# Nanobody mutations at the interface with bacterial S23 ribosomal protein

Target, S23 ribosomal protein from bacteria: MDLAVESYEVTKDFPREEVYGLISQIRRAASSVPANIAEGHGRNATGSYVQHLKIAQGSLKELETHFILSSRLGFVSKDRIHVVMATSEEIGKMLRSLIRSLQEERNGRTT

Starting nanobody, numbered sequentially along the chain: QVQLQESGGGLVQAGGSLRLSCAASGSISRILPWGWYRQAPGKQRELVAVIISRFSAYADSVKGRFTISRDNAKNTVYLQMDSLRPEDTAVYYCNALVKGDSVRWYWGQGTQVTVSS

The predicted pose of the binder on its target:
Amino acid sequence: MDLAVESYEVTKDFPREEVYGLISQIRRAASSVPANIAEGHGRNATGSYVQHLKIAQGSLKELETHFILSSRLGFVSKDRIHVVMATSEEIGKMLRSLIRSLQEERNGRTT
Amino acid sequence: QVQLQESGGGLVQAGGSLRLSCAASGSISRILPWGWYRQAPGKQRELVAVIISRFSAYADSVKGRFTISRDNAKNTVYLQMDSLRPEDTAVYYCNALVKGDSVRWYWGQGTQVTVSS
């Protein structure tokens, strides 16, 4: 089960009336990460794939910021977001490693 | 040298299921994105699913019906295709970015999936 599902489950417990906009932004950012991973791969060009993966990195950082804010505002406990923040960190490491490997592939082709 | 070999294609009725396999062989240190593309006649090749580490992503048209998985011990990636529709008819290709002596993209030769109504 991925980041989008975890984010949806965490935000189910948010106070709806006061934070509806924040819930919507969290769910949109969480969905954007896997969408850009899929879209970038489908482009079949290394440079375009790196571009989409960087967009996914940005969406991941947006998501993390929203969860940190939500915790500081008291909408959710630190324990409740700890799992989704760990998943986000793992995806971040994977994205950095993949971008580095794609750039190695590009550099190998120029030599 | 790395090779990707697909298997598991065939003819199936709408609503049915197939499982595709793609086995990787050769001098492989690491396989990074590992995915499936498909190409219907007269159409451009499109991504179906990709797995990177333990994370997977899917094209919108197959979400909820297809599942990608990998078996690292067998160097094999699978595509479980459920609730098949005639529009899923295509040649399915395995594709991976593989690290060996250098980092290169590899493609399989393709396996035909035909979904009859």
């Amino acid at each position: 089960m991925d980041l989008a599902v975890e984010s949806y489950e965490v935000t189910k417990d948010f106070p709806r009336e006061e934070v509806y906009g924040l819930i919507s932004q969290i769910r949109r950012a969480a969905s954007s990460v896997p969408a850009n991973i899929a879209e970038g791969h489908g482009r079949n060009a290394t440079g375009s794939y790196v571009q989409h993966l960087k967009i996914a990195q940005g969406s991941l950082k947006e998501l993390e910021t929203h969860f940190i804010l939500s915790s500081r505002l008291g909408f959710v406990s630190k324990d409740r977001i700890h799992v989704v923040m760990a998943t986000s960190e793992e995806i971040g490491k994977m994205l950095r490693s993949l971008i580095r490997s794609l750039q190695e592939e590009r550099n190998g082709r120029t030599t | 040298q790395v090779q990707l070999q697909e298997s598991g294609g065939g003819l199936v009725q709408a609503g049915g299921s197939l499982r595709l396999s793609c086995a990787a062989s050769g001098s492989i240190s690491r396989i990074l994105p590992w995915g499936w593309y498909r190409q219907a006649p007269g159409k451009q090749r499109e991504l179906v699913a990709v797995i990177i580490s333990r994370f997977s992503a899917y094209a919108d048209s197959v979400k909820g019906r297809f599942t990608i998985s990998r078996d690292n011990a067998k160097n094999t990636v699978y595509l479980q295709m459920d609730s098949l529709r005639p529009e899923d008819t295509a040649v399915y290709y395995c594709n991976a970015l593989v690290k060996g002596d250098s980092v290169r993209w590899y493609w399989g030769q393709g396996t035909q999936v035909t979904v009859s109504s």

All structures and binding effects described here are inferred by computation, not observed experimentally.

## CDR2 and CDR3 at the target surface

With R54K, the binder is predicted to grip the target about as well as the starting design, which serves as the reference. In CDR2, Arg54 lies against target Glu90 and forms a salt bridge with it. Lysine keeps the salt bridge but not the packing, suggesting that the packing contributes little. The mutation is not retained.

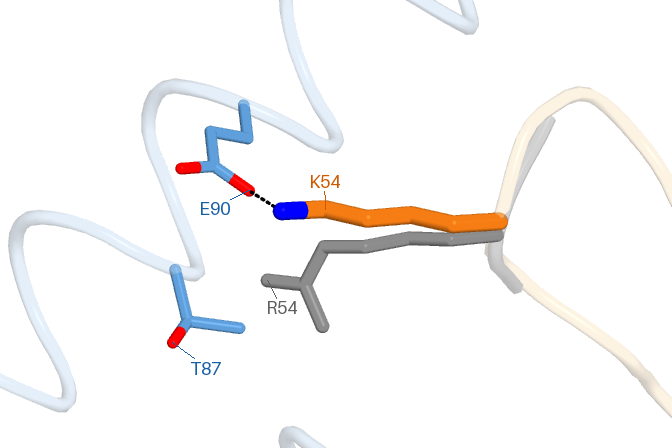
R54K near target Thr87 and Glu90, with the old side chain in gray, the new one in orange and target residues in blue. Throughout, dashed lines are the polar contacts of just the one model drawn; the text goes by what most predictions agree on, which may be fewer bonds.

Compared with the reference, I52L with R104H is predicted to reduce affinity. Ile52 in CDR2 rests on target Met94 and Leu98, while Arg104 in CDR3 only grazes target Glu105. The variant cannot be placed reliably on the target. Leucine's different branching may fit the hydrophobic patch less well, but the loss of the arginine could also contribute, and neither mutation is kept.

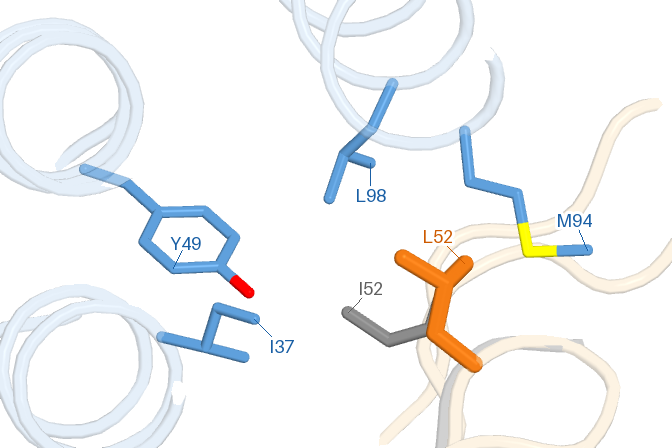
I52L with target Ile37, Tyr49, Met94 and Leu98.

The affinity of the F55D variant is estimated to be far lower than that of the reference. Phe55 in CDR2 lies against target Glu90 and Ile91, and its replacement leaves no dependable binding geometry. Aspartate removes a broad nonpolar surface and would bring a negative charge close to the target's glutamate, both plausible reasons for the loss. Phe55 stays.

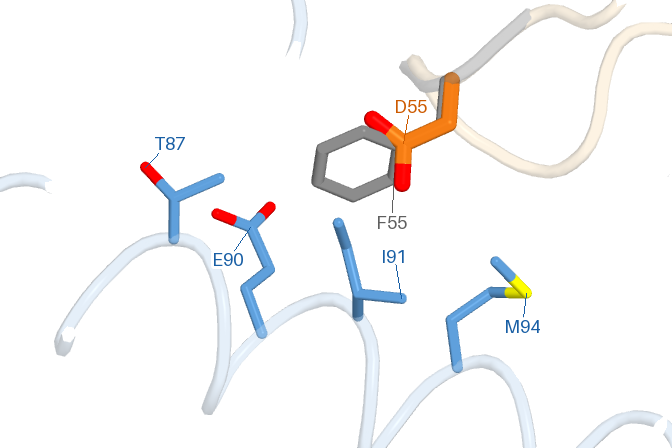
F55D laid onto the reference pose, with target Thr87, Glu90, Ile91 and Met94.

When V50D is put into the binder, predicted affinity falls sharply. Val50 in CDR2 sits against target His41, and the aspartate variant yields no well-defined complex. Although a carboxylate can pair with histidine, here it would probably be shielded from water without enough hydrogen bonds to compensate. The reference is unchanged.

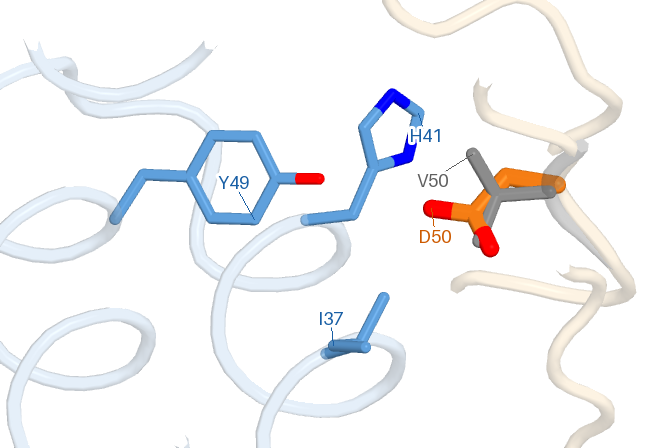
V50D laid onto the reference pose, with target Ile37, His41 and Tyr49.

The computed verdict on V103I with W105N is strongly detrimental. Both positions are in CDR3, where Val103 meets target Ser101 and Glu105, and Trp105 spreads across target His41, Tyr49, Leu102 and Glu105. The variant's position on the target is unresolved. Exchanging a large indole ring for a small polar amide is the more drastic change and the likelier cause, although the pair does not separate the effects. Both are discarded.

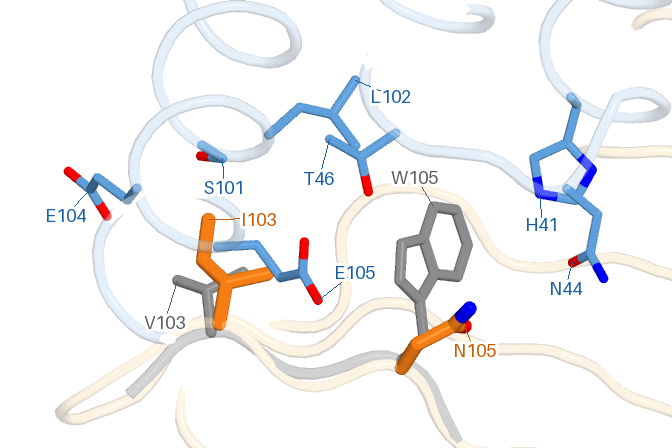
W105N and V103I laid onto the reference pose, with target residues including His41, Asn44, Leu102 and Glu105.

With R54S and L97F in place, predicted binding falls. Serine cannot reproduce the salt bridge between binder Arg54 and target Glu90, and phenylalanine needs more room than Leu97 of CDR3, which lies against target Leu102 and Glu105. No reliable arrangement of the complex emerges, so lost charge pairing and crowding both remain possible explanations. The starting design is still the reference.

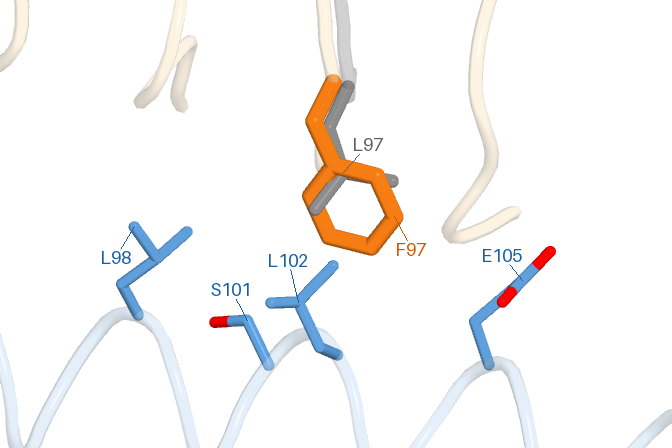
L97F with target Leu98, Ser101, Leu102 and Glu105.

## Around target His41 and the flanking helices

With P33T, the binder is predicted to grip the target better. Pro33 in CDR1 touches target His41 and Leu98 but has no side-chain group for hydrogen bonding. Threonine keeps the contact with Leu98 and forms a hydrogen bond to His41, so its combination of methyl and hydroxyl groups appears to suit this partly polar site.

The change also reaches other positions. Binder Phe55 gains contact with target Pro34, Ile37 and Met94, while framework Tyr37 loses its packing against target His41 and Gly42, and framework Leu47 its packing against His41. The benefit may therefore include a resettling of the interface. This variant becomes the reference.

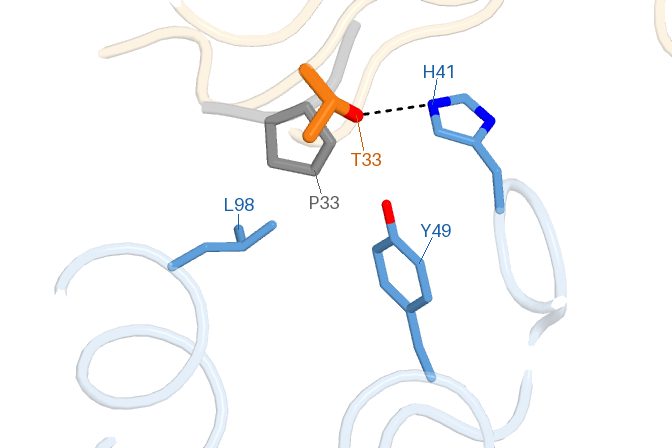
P33T with target His41, Tyr49 and Leu98.

Relative to this reference, V50I with V103I is predicted to enhance affinity. Binder Val50 reaches only target His41, whereas Ile50 also meets Ile37 and Ala38. Binder Ile103 still lies against target Glu105 and adds Leu102, although the backbone hydrogen bond from Val103 to Glu105 disappears. In CDR1, Arg30 gains a hydrogen bond to target Ser101, and the Trp34 backbone gains one to target His41.

Each isoleucine adds a carbon while keeping valine's branching near the backbone, which plausibly fills space against the helices. The credit belongs to the pair, and both are carried forward. The result also points to W105N as the source of the earlier loss with V103I.

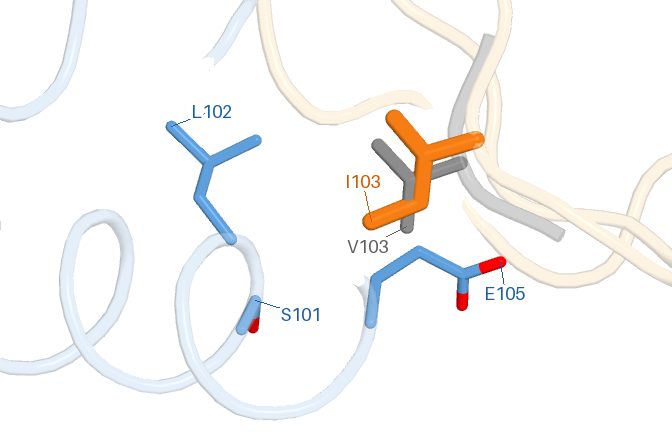
V103I with target Ser101, Leu102 and Glu105.

The variant carrying A57M and S102H is estimated to have lower affinity than the reference. In CDR2, Ala57 scarcely reaches target Pro34, while methionine contacts both Pro34 and Ile37. In CDR3, Ser102 only brushes target Glu105, while histidine forms a hydrogen bond with it.

Other contacts appear too, including one between binder Phe55 and target Glu90. However, binder Ile50 loses target Ile37, Phe55 loses target Pro34, and the Trp34 backbone bond to target His41 disappears. The longer methionine may displace its neighbours, but the contacts do not clearly explain the decline. Neither mutation is kept.

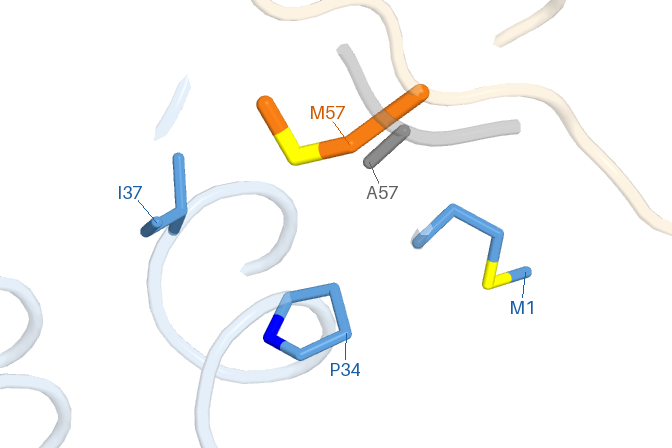
A57M with target Met1, Pro34 and Ile37.

When F55Y and A57V are introduced together, predicted affinity rises. Binder Tyr55 keeps phenylalanine's contacts with target Ile37, Ile91 and Met94 but gives up Pro34, which the compact binder Val57 now covers. Leu32 in CDR1 gains contact with target Ser101, and framework Trp107 with target Gly42. An aromatic ring beside a small branched residue seems to suit this hydrophobic surface, though their separate contributions are unknown.

The gain comes despite the loss of the salt bridge between binder Arg54 and target Glu90, which thus appears dispensable. The Ile50 contact with target Ile37 and the Trp34 bond to target His41 vanish here as well, so those losses alone are unlikely to explain the preceding variant. Both mutations join the reference.

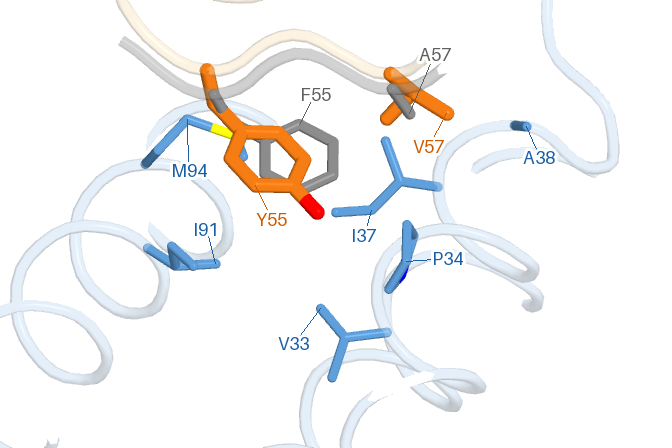
F55Y and A57V with target residues including Pro34, Ile37, Ile91 and Met94.

## CDR1 and its neighbours in CDR2 and CDR3

The predicted effect of G35E with D101R is strongly detrimental. Gly35 in CDR1 lies just within reach of target His41, and Asp101 in CDR3 makes only marginal contact with target Glu105. The variant has no trustworthy bound pose. Arginine might be expected to complement Glu105, whereas glutamate puts bulk and charge beside His41 at a position that had no side chain. The latter is the more plausible problem, though it is not tested alone. The reference stands.

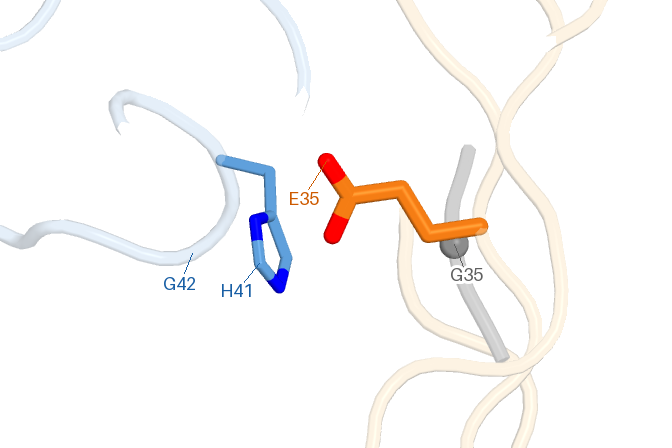
G35E with target His41 and Gly42.

With L32F and N95T in place, modelled binding falls. Binder Leu32 lies on target Leu98 and Ser101, and phenylalanine extends this contact to Leu102. In CDR3, Asn95 grazes target His41 and Gly42, while threonine grazes only His41. Binder Lys99 also gains a salt bridge to target Glu105, Leu97 meets target Leu102, and the Trp34 backbone bond to target His41 returns. These largely added contacts do not account for the decline, and both mutations are dropped.

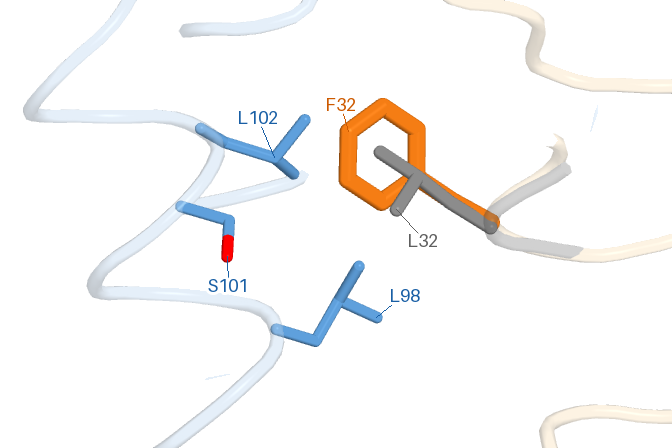
L32F with target Leu98, Ser101 and Leu102.

With R30I and I50G, the binder is predicted to grip the target far worse. Isoleucine cannot supply the side-chain hydrogen bond that binder Arg30 makes to target Ser101. Glycine removes the whole side chain with which binder Ile50 covers target Ala38 and His41, and would probably leave a cavity. The complex is too uncertain to show new contacts, and the pair is not adopted.

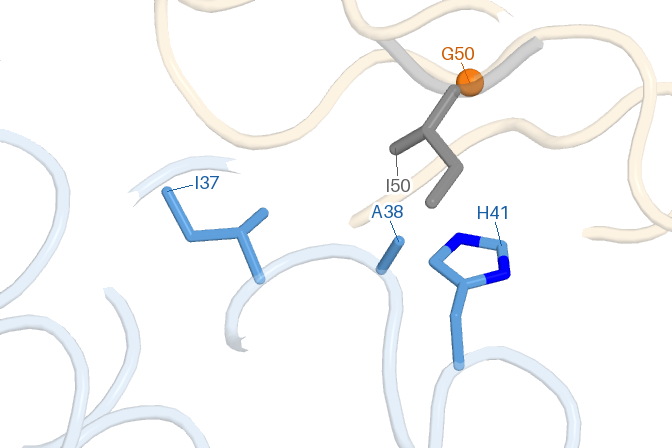
I50G laid onto the reference pose, with target Ile37, Ala38 and His41.

Compared with the reference, D101G is predicted to preserve affinity. Binder position 101 stays at the fringe of target Glu105 with either residue, so the aspartate side chain seems to contribute little. This is consistent with G35E causing the loss seen alongside D101R, although tolerance of glycine does not establish tolerance of arginine. Asp101 remains in the reference.

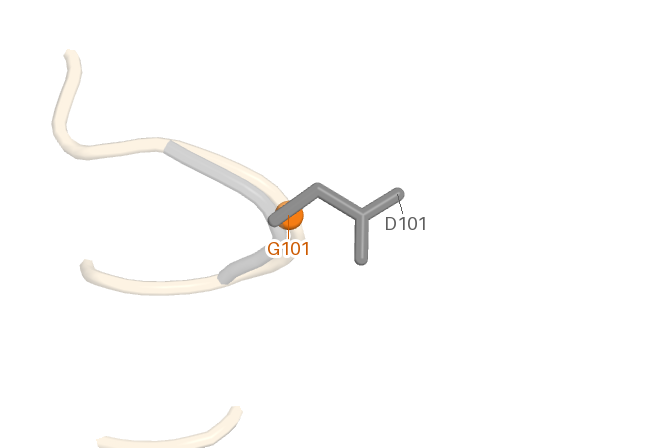
D101G, with no target residue close enough to be drawn.

The affinity of the R30S variant is estimated to be close to that of the reference. Binder Arg30 forms a hydrogen bond to target Ser101, whereas the shorter serine makes no persistent target contact. That bond therefore appears to be worth little, perhaps because water can replace it. By inference, I50G is the likelier cause of the large loss with R30I. The reference keeps Arg30.

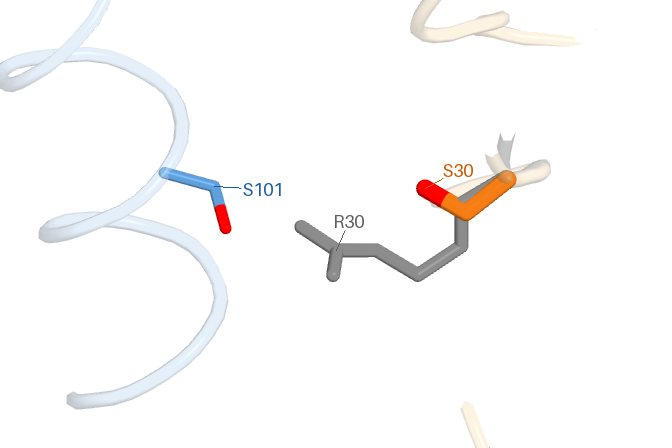
R30S with target Ser101.

When T33S and I50D are put into the binder, predicted affinity drops steeply. Binder Thr33 now both lies against target His41 and forms a hydrogen bond with it, and serine keeps the hydroxyl but lacks the methyl group. Aspartate replaces the nonpolar surface that binder Ile50 presents to target Ala38 and His41. No credible bound arrangement is obtained. Aspartate at position 50 is already very unfavorable alone, so it could explain the result, leaving the effect of serine unknown. Neither is retained.

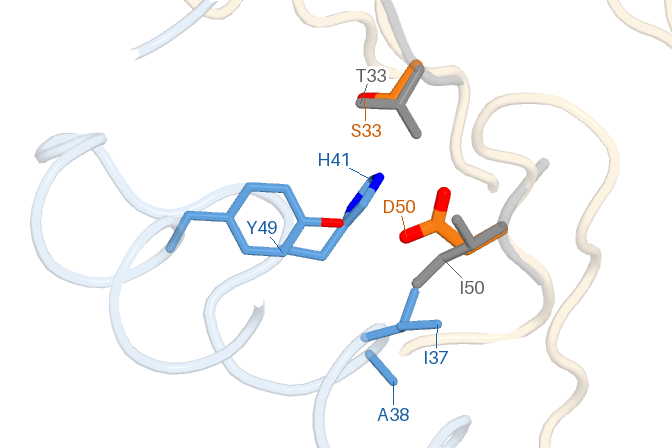
I50D and T33S laid onto the reference pose, with target Ile37, Ala38, His41 and Tyr49.

The computed effect of D101Q with W105Y is inconsequential. Binder position 101 remains peripheral, brushing target Thr110 instead of Glu105. Binder Trp105 lies across target His41, Gly42, Asn44 and Tyr49 and forms a hydrogen bond to the Arg43 backbone. Tyrosine covers His41, Gly42 and Arg43 and bonds to the Gly42 backbone instead.

Elsewhere, binder Thr33 gains target Leu98 and Val57 gains target Ile37, while Trp107 loses target Gly42. Set against the variant containing W105N, this suggests that the target loop accepts either aromatic ring with a hydrogen-bond donor. The reference is unchanged.

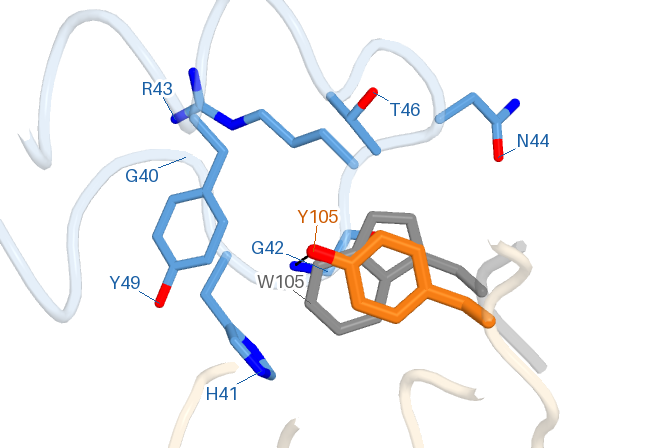
W105Y with target residues including His41, Gly42, Arg43, Asn44 and Tyr49.

## What the target wants from a binder

The best design carries P33T, V50I, F55Y, A57V and V103I. It is predicted to bind far better than the starting nanobody, and its interface is modelled with confidence.

Final sequence: QVQLQESGGGLVQAGGSLRLSCAASGSISRILTWGWYRQAPGKQRELVAIIISRYSVYADSVKGRFTISRDNAKNTVYLQMDSLRPEDTAVYYCNALVKGDSIRWYWGQGTQVTVSS

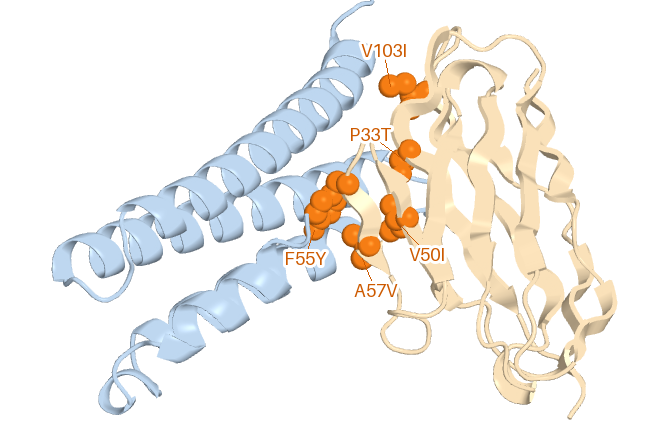
The final complex, with the target in pale blue, the binder in pale orange and the side chains that differ from the start as orange spheres.

The predictions favor surrounding target His41 with both polar and nonpolar partners. Binder Thr33 and framework Tyr37 supply hydrogen bonds, and Ile50 supplies a branched hydrophobic side chain that shares target Ala38 with framework Leu47. An aromatic residue at binder position 105, tryptophan or tyrosine, covers the target loop and bonds to its backbone, with Trp107 alongside.

On the target helices, the predictions favor closely fitted hydrophobic groups. Binder Tyr55 lays a ring over target Ile37, Ile91 and Met94, and Val57 covers target Pro34. Binder Ile52 meets target Met94 and Leu98, Leu32 meets target Leu98 and Ser101, and Ile103 meets target Leu102 and Glu105. Binder positions 30 and 101 appear more permissive, and lysine can replace Arg54.

The clearest choices to avoid are aspartate at binder positions 50 and 55. On the less direct evidence of paired mutations, the predictions also disfavor glycine at 50, glutamate at 35 and asparagine at 105. Larger side chains and extra contacts do not reliably help, and the favored changes are modest ones that keep the hydrophobic packing and offer a hydrogen bond to target His41.